# Editing a nanobody against ribonuclease HII

The target is ribonuclease HII from Actinomycetota: MAPRVTPTLDVEQACWDSGESIICGLDEVGRGAWAGPATMAAVVPGRTFIEGVRDSKQLSPAARIRALESVKGWAVAIGIGHASPQECDELGMTAALRVAGLRALAEVEAQGFIPDRILLDGSHDFLRLGSRVTTIVKGDTTSLSIAAASVVAKVTRDAIMTAEAENFPPYGFEGNKGYAAPVHQMALAGYGPTTIHRRSWSFMDDIPWRDLLPPPGRLL

The starting nanobody, numbered sequentially along its chain: QVQLQESGGGLVQPGGSLRLSCTASESIEKFYYMGWYRQISGKERELVARIIILIDFIDYSDSVKGRFTITRDNTKNTVYLQMNSLKRGDTAVYYCNAAPPGFFGNEEIWGQGTQVTVSS

Backbone model:
């Protein structure tokens, strides 16, 4: 049983108390999807607590939208970065997440905010930005800035996949968001991968299309 | 195929104003984002302002905050860039930019650019 946890600004406050003025929380979505981007969000938090923001996986779809609106009014800056399916194929997932994360941070920096401290969800610093990065296991349950980043990333990527469903109707992206699902597997078997599928991945071994298409990320 | 039609560039004095318009050939309601980049002579193209349409979020570069305002009119498939308090450093070619559905992993759509010149 995993109790519902409300993140706080305690980690952020400790950073501010130590003289670090620009704190940025980062989280990703889409690492395991067969189609679509890997998405990172970066959030520079407001100085006050806000209600209704927690790990995006603990929020209903409607609650996620409300949380996003709260984050937009509260955050000092928001950055969003993506790695394309082609980049996921060419670089591998760890390097693709680094690219997406650096893109999200670049957007925060373009808004005038250079992070003194980066709070990265998880146990592995894939950003390779040195001592500025603090990893926090299940950080989206403890850090309000990471939780806010989780909401921004999730709502953004879900909206992207819902829009892509209009271009690729048989794959069920509006529901499965590019992840494995029976309708997704059937569409792959019948129609093959789309331009937004991660074609280097093992799901391609189970469909009759792998050897009939050019290698992913390369054109003849 | 989505096309973008830009208008509104020109010559203006320092401290003056211009309004750029960019109209898409189809509905922009489902675009990922739409906005403006600029290329100052001798520099790389840089973000000015954009609307991340799918989450209704507006992103401004630091250099234009408080002076430029981006808005959209879905009924006209158009985004506008209101540029106030223009400075000589704002002289650039301004490009409309959009990411329609089906884009991800492919090419963004770019306009042909419109010159803005801030000069006495």
């Amino acid at each position: 049983m995993a109790p519902r946890v409300t993140p706080t600004l305690d980690v952020e406050q400790a950073c501010w108390d130590s003289g670090e003025s620009i704190i940025c929380g980062l989280d990703e979505v889409g690492r395991g999807a067969w189609a679509g981007p890997a998405t990172m969000a970066a959030v520079v938090p407001g100085r006050t607590f806000i209600e209704g923001v927690r790990d995006s996986k603990q929020l209903s779809p409607a609650a996620r939208i409300r949380a996003l609106e709260s984050v937009k009014g509260w955050a000092v800056a928001i950055g969003i970065g993506h790695a394309s399916p082609q980049e996921c194929d060419e670089l591998g997932m760890t390097a693709a997440l680094r690219v997406a994360g650096l893109r999200a941070l670049a957007e925060v920096e373009a808004q005038g905010f250079i992070p003194d401290r980066i709070l990265l969800d998880g146990s592995h610093d894939f950003l390779r930005l040195g001592s500025r990065v603090t990893t926090i296991v299940k950080g989206d349950t403890t850090s309000l800035s990471i939780a806010a980043a989780s909401v921004v990333a999730k709502v953004t990527r879900d909206a992207i996949m819902t829009a892509e469903a209009e271009n690729f109707p048989p794959y069920g992206f509006e529901g499965n968001k590019g992840y494995a699902a029976p309708v997704h597997q059937m569409a792959l078997a019948g129609y093959g991968p789309t331009t937004i599928h991660r074609r280097s991945w093992s799901f391609m071994d189970d469909i009759p299309w792998r050897d009939l298409l050019p290698p992913p990320g390369r054109l003849l | 195929q989505v096309q973008l039609q830009e208008s509104g560039g020109g010559l203006v004095q320092p401290g003056g104003s211009l309004r750029l318009s960019c109209t898409a050939s189809e509905s922009i309601e489902k675009f990922y984002y739409m906005g403006w980049y600029r290329q100052i002579s001798g520099k790389e193209r840089e973000l000015v302002a954009r609307i991340i349409i799918l989450i209704d979020f507006i992103d401004y570069s630091d250099s234009v905050k408080g002076r430029f305002t981006i808005t959209r009119d879905n009924t006209k498939n158009t985004v506008y860039l209101q540029m106030n308090s223009l400075k000589r450093g704002d002289t650039a070619v301004y490009y409309c930019n959009a990411a329609p559905p089906g884009f991800f992993g492919n090419e963004e759509i770019w306009g042909q650019g419109t010159q803005v010149t801030v000069s006495s």

Every structure and every effect on binding described here is a computed prediction, not a measurement.

## 1. L54K, F103W and N106V

Does the design with L54K, F103W and N106V bind better than the starting nanobody? No, predicted binding falls sharply, and the start remains the parent.

The binder's L54, in CDR2, rests against the target's helical A159 and I160, while in CDR3, F103 only grazes the target and N106 makes no lasting contact. The edited nanobody cannot be placed reliably. A charged lysine on that nonpolar patch is a plausible cause, though the edits are not separated.

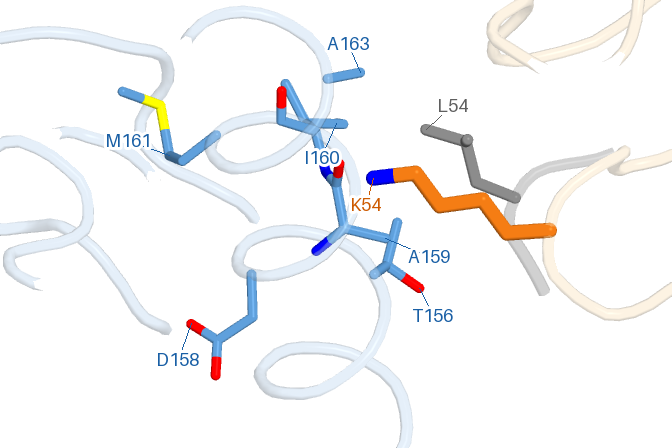
L54K laid onto the parent's pose near target A159 and I160, with the old side chain gray, the new one orange and target residues blue. These views use one predicted model apiece and draw its polar contacts as dashes; only those that persist from model to model count as bonds in the text.

## 2. Y33S, F103Y and G105P

Are Y33S, F103Y and G105P a gain or a loss? A predicted gain, and this design becomes the parent.

The new P105 lies against target H82, where glycine made no steady contact. Y103 only brushes target E164 and N167, and position 33 stays out of contact. Elsewhere, binder Y32 gains a hydrogen bond to H82, and F104 leaves target I160. Proline may help by stiffening CDR3, but no single edit can take the credit.

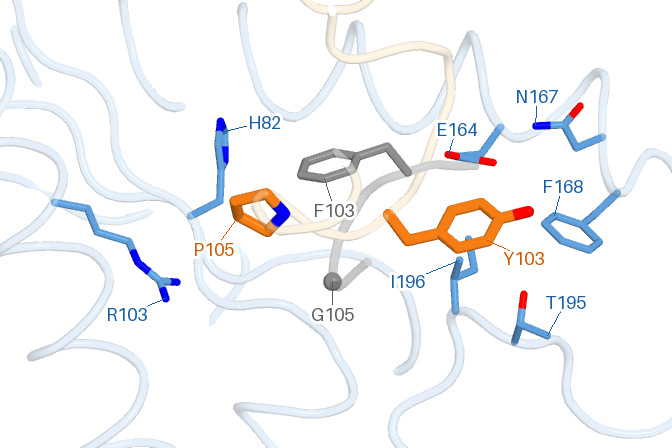
F103Y and G105P near target H82, E164 and N167, with the old binder laid onto the new pose.

## 3. G102S, Y103M and P105L

Should we expect G102S, Y103M and P105L to boost binding? No, expect little change, so the parent stays.

S102 keeps the backbone hydrogen bond to target E164 and adds a bond to N167, while the binder's M103 and L105 find no lasting partners. The gains and losses may cancel.

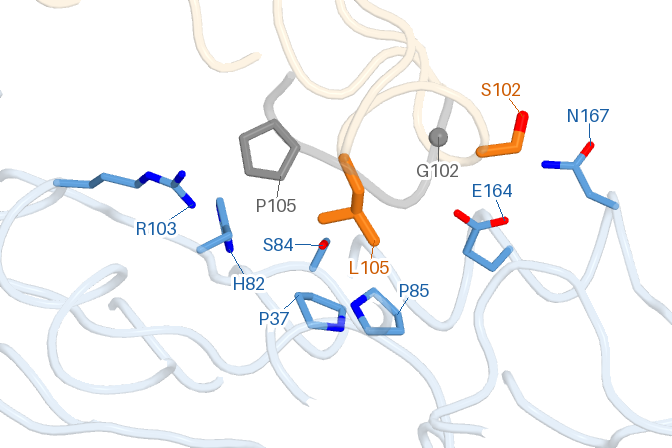
P105L and G102S near target H82, E164 and N167.

## 4. F57N

Does F57N improve on the parent? No, modelled binding declines steeply, and the edit is dropped.

In CDR2, the F57 ring lies against target K72 and I78. With asparagine, no dependable binding position emerges. A small polar amide probably cannot replace a ring that covers isoleucine and the hydrocarbon stem of lysine.

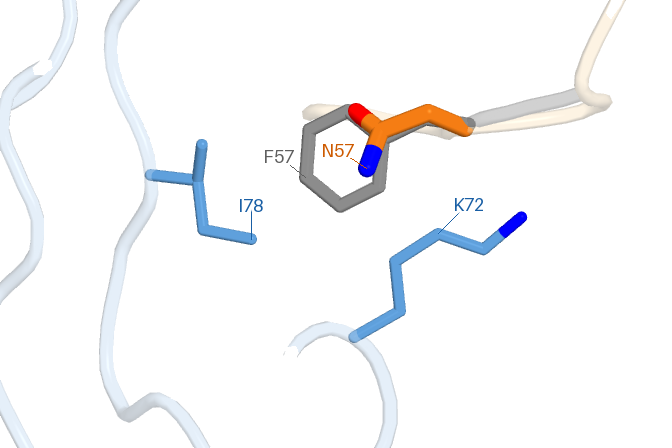
F57N laid onto the parent's pose beside target K72 and I78.

## 5. Y32F, Y103L and F104V

Do Y32F, Y103L and F104V add up to a gain or a loss? A large predicted loss, so none is kept.

In CDR1, F32 retains tyrosine's packing against target H82, T156 and I160 and adds I80, but loses the hydrogen bond to H82. Binder F104 sat against target S84 and P85, whereas V104, like L103, barely reaches S84. The missing hydroxyl, the missing CDR3 rings or both could be responsible.

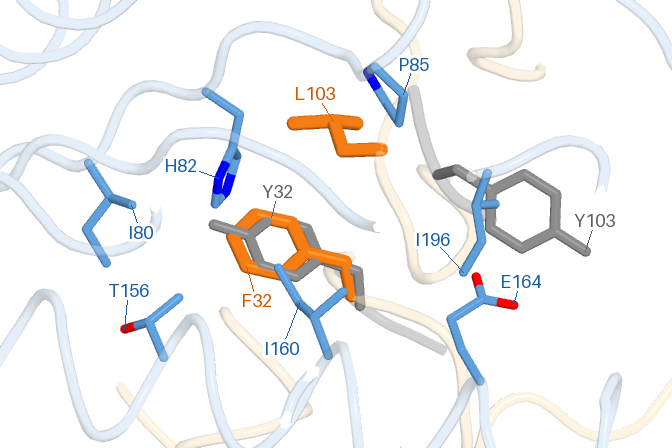
Y32F and Y103L near target I80, H82, T156 and I160.

## 6. P101T

Is P101T likely to strengthen binding? Yes, a boost is predicted, and this design is the new parent.

Residue 101 hardly touches the target in either form. Binder Y103, however, now settles against target P37, H82 and S84. Removing proline's constraint may let CDR3 seat that ring better, apparently outweighing two losses: binder I55 leaves target L68, and G102 loses its backbone hydrogen bond to target E164.

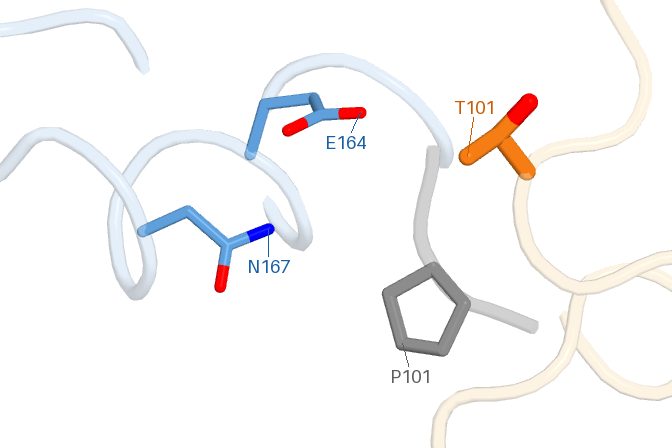
P101T near target E164 and N167.

## 7. D56F, F57Y and Y103P

Compared with the parent, do D56F, F57Y and Y103P improve binding? No, predicted binding declines, and the parent stays.

F56 preserves the backbone hydrogen bond to target K72, and Y57 keeps its packing while adding a bond to the backbone of target I78. The likelier problem is P103. It still meets target H82 and I160 but gives up tyrosine's contacts with P37, S84 and P85 and its hydrogen bond to E164.

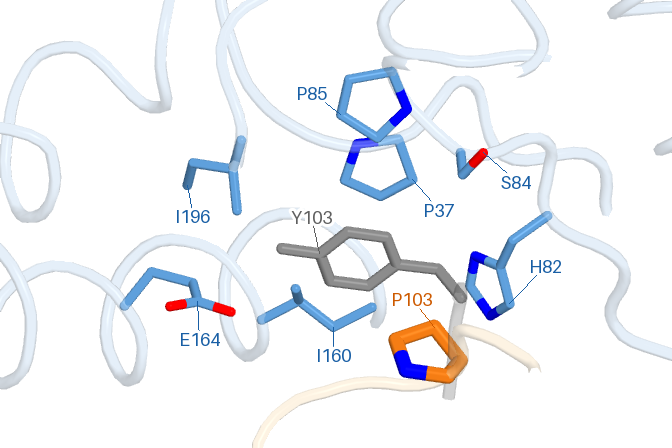
Y103P among target P37, H82, S84, P85, I160 and E164.

## 8. F57N

On a parent that now carries T101, is F57N a gain or a loss? A heavy computed loss, and it is set aside.

N57 hydrogen-bonds to the backbone of target I78, but the ring's packing is gone and the nanobody shifts. Binder L54 moves from target A159 and I160 to L68 and V155, and binder R50 loses its salt bridge to target E107. The ring seems to hold CDR2 in register.

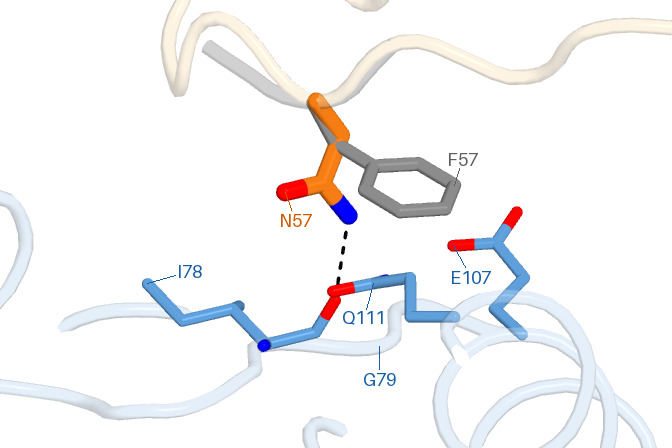
F57N near target I78, E107 and Q111, with the old binder laid onto the new pose.

## 9. L54V

Should L54V give binding a lift? No, essentially no change is expected, and leucine is retained.

The shorter valine keeps target A159 but no longer reaches I160, while binder I55 regains target L68. This patch appears to tolerate a slightly smaller nonpolar side chain.

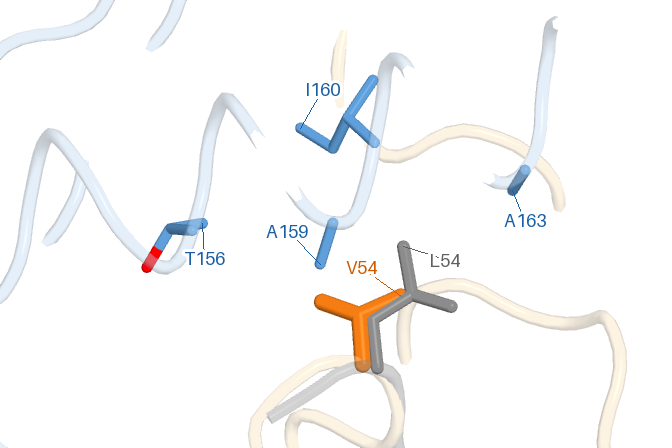
L54V beside target A159 and I160.

## 10. I52A, L54Y and I55L

Does the design with I52A, L54Y and I55L outperform the parent? No, it is predicted to bind far worse and is discarded.

In the parent, I52 skims target I80, L54 covers target A159 and I160, and I55 fits against target V155 and T156. The edited design has no trustworthy pose. None of these edits adds charge, which suggests that shape also matters along this helix.

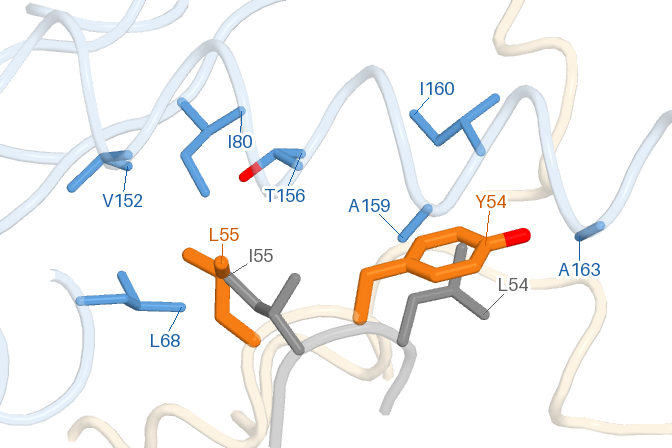
I55L and L54Y near target L68, T156, A159 and I160.

## 11. I55Y

Does I55Y help or hurt? It hurts predicted binding badly, so isoleucine stays.

Besides its helix contacts, binder I55 makes a backbone hydrogen bond to target K72. Tyrosine alone is enough to leave the nanobody's placement uncertain, perhaps because its ring is too bulky for the space.

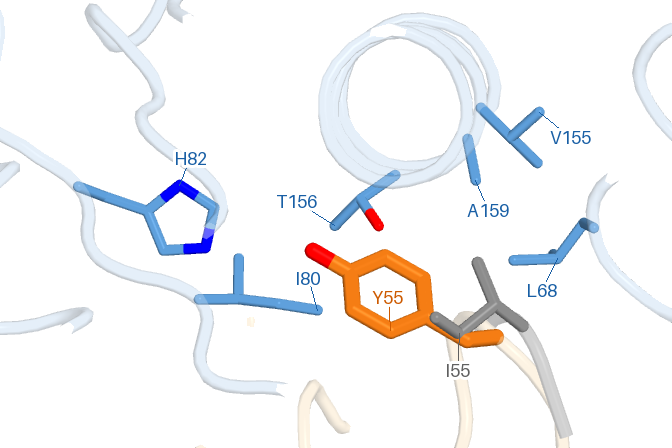
I55Y laid onto the parent's pose near target L68, V155 and T156.

## 12. F57P

Can we expect a boost from F57P? No, expect a steep decline, which leaves the parent in place.

Proline only grazes target I78 and Q111, and the pose moves. Binder L54 leaves target A159 and I160 and takes over from I55 as a backbone partner of target K72. The resemblance to F57N points to the lost ring, though proline may also distort the backbone.

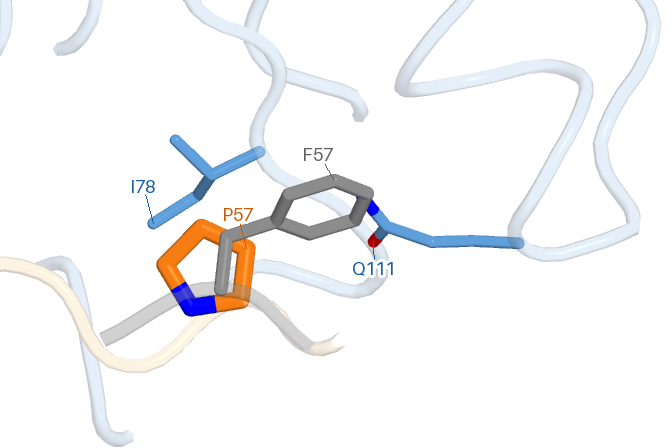
F57P near target I78 and Q111, with the old binder laid onto the new pose.

## 13. I55K

Is binding better with I55K than in the parent? No, it is modelled as much weaker, and the edit is rejected.

Isoleucine's fit against target V155 and T156 gives way to an uncertain pose. Lysine is long and charged, and is probably costly to bury at this largely nonpolar spot.

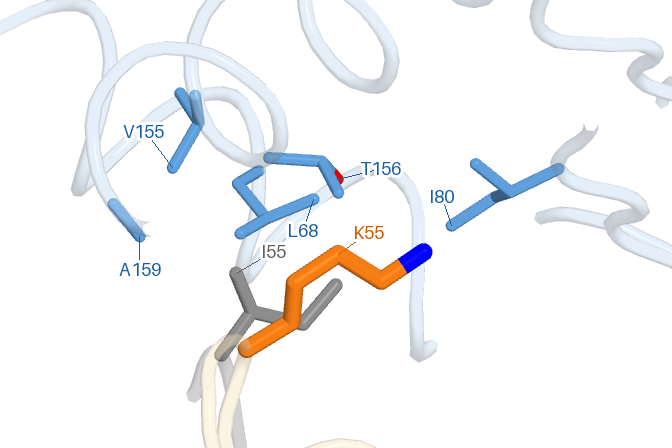
I55K laid onto the parent's pose near target L68, I80 and V155.

## 14. R50V, L54W and I55E

Which way do R50V, L54W and I55E move binding? Toward a large predicted loss, so the parent stands.

Valine cannot form R50's salt bridge with target E107, tryptophan adds bulk by target A159 and I160, and glutamate brings charge toward target V155. Any of these could hurt, and without a reliable pose the contacts cannot say which.

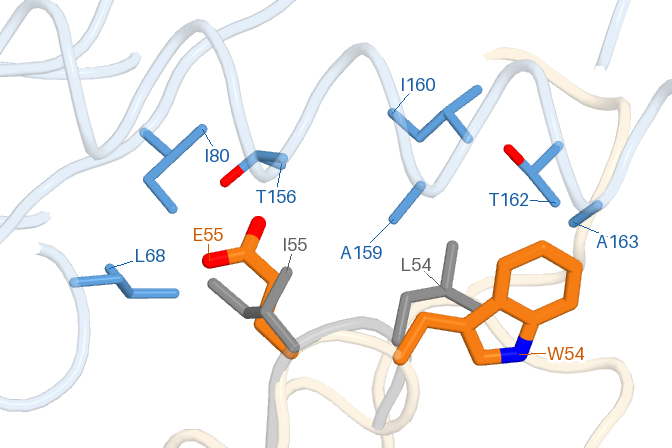
I55E and L54W laid onto the parent's pose near target T156, A159 and I160.

## 15. Y32H

Should Y32H tighten binding? No, a sharp decline is expected, and tyrosine is kept.

H32 contacts target I80 and hydrogen-bonds to E107, but abandons tyrosine's packing on target H82 and I160 and its bond to H82. That bond also vanishes in the design containing Y32F, which supports a role for the hydroxyl.

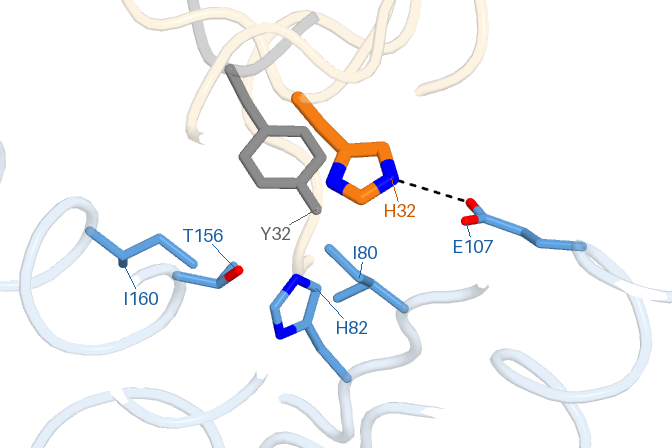
Y32H among target I80, H82, E107 and I160.

## 16. D59S

Does D59S improve binding over the parent? Yes, predicted binding improves, and the edit is carried forward.

In CDR2, D59 hydrogen-bonds to target Q111 but sits close to target E107, another negative charge. Serine loses the bond and still rests against Q111. Relief of the repulsion probably outweighs that loss.

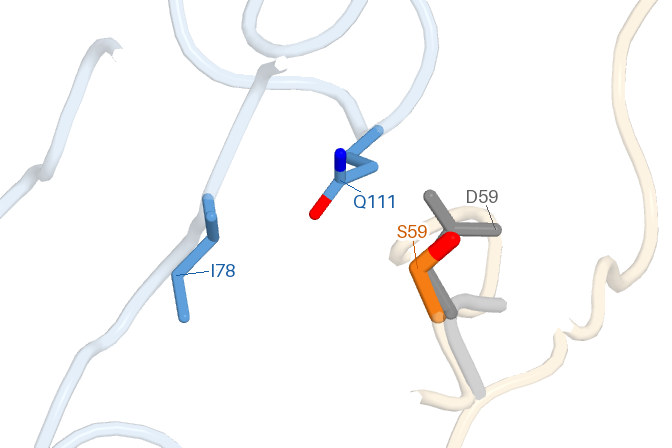
D59S near target I78 and Q111.

## What this target wants

The best design carries Y33S, D59S, P101T, F103Y and G105P, and is predicted to bind far better than the start, with a confidently modelled interface: QVQLQESGGGLVQPGGSLRLSCTASESIEKFYSMGWYRQISGKERELVARIIILIDFISYSDSVKGRFTITRDNTKNTVYLQMNSLKRGDTAVYYCNAAPTGYFPNEEIWGQGTQVTVSS

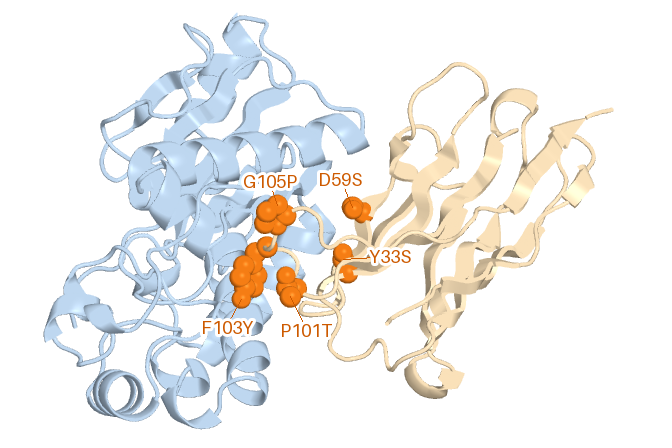
The final complex, with the target pale blue, the binder pale orange and side chains that differ from the start as orange spheres.

The predictions favor a nonpolar core in the binder's CDR2: an aromatic ring at 57 against target K72 and I78, isoleucine at 55 beside target V155, and leucine or valine at 54 on target A159. Near the acidic target E107, they favor neutral serine at binder position 59, alongside the retained R50 salt bridge.

They also favor tyrosines at binder positions 32 and 103. Both cover target H82 and I160, with the first hydrogen-bonding to H82 and the second to E164. Threonine at binder position 101 seems to help indirectly, by letting Y103 settle.

The predictions argue against removing the ring at 57, placing a bulky or charged residue at 55, or replacing Y32. Bulk or charge at 54 and proline at 103 also look unfavorable, though those appear only alongside other edits.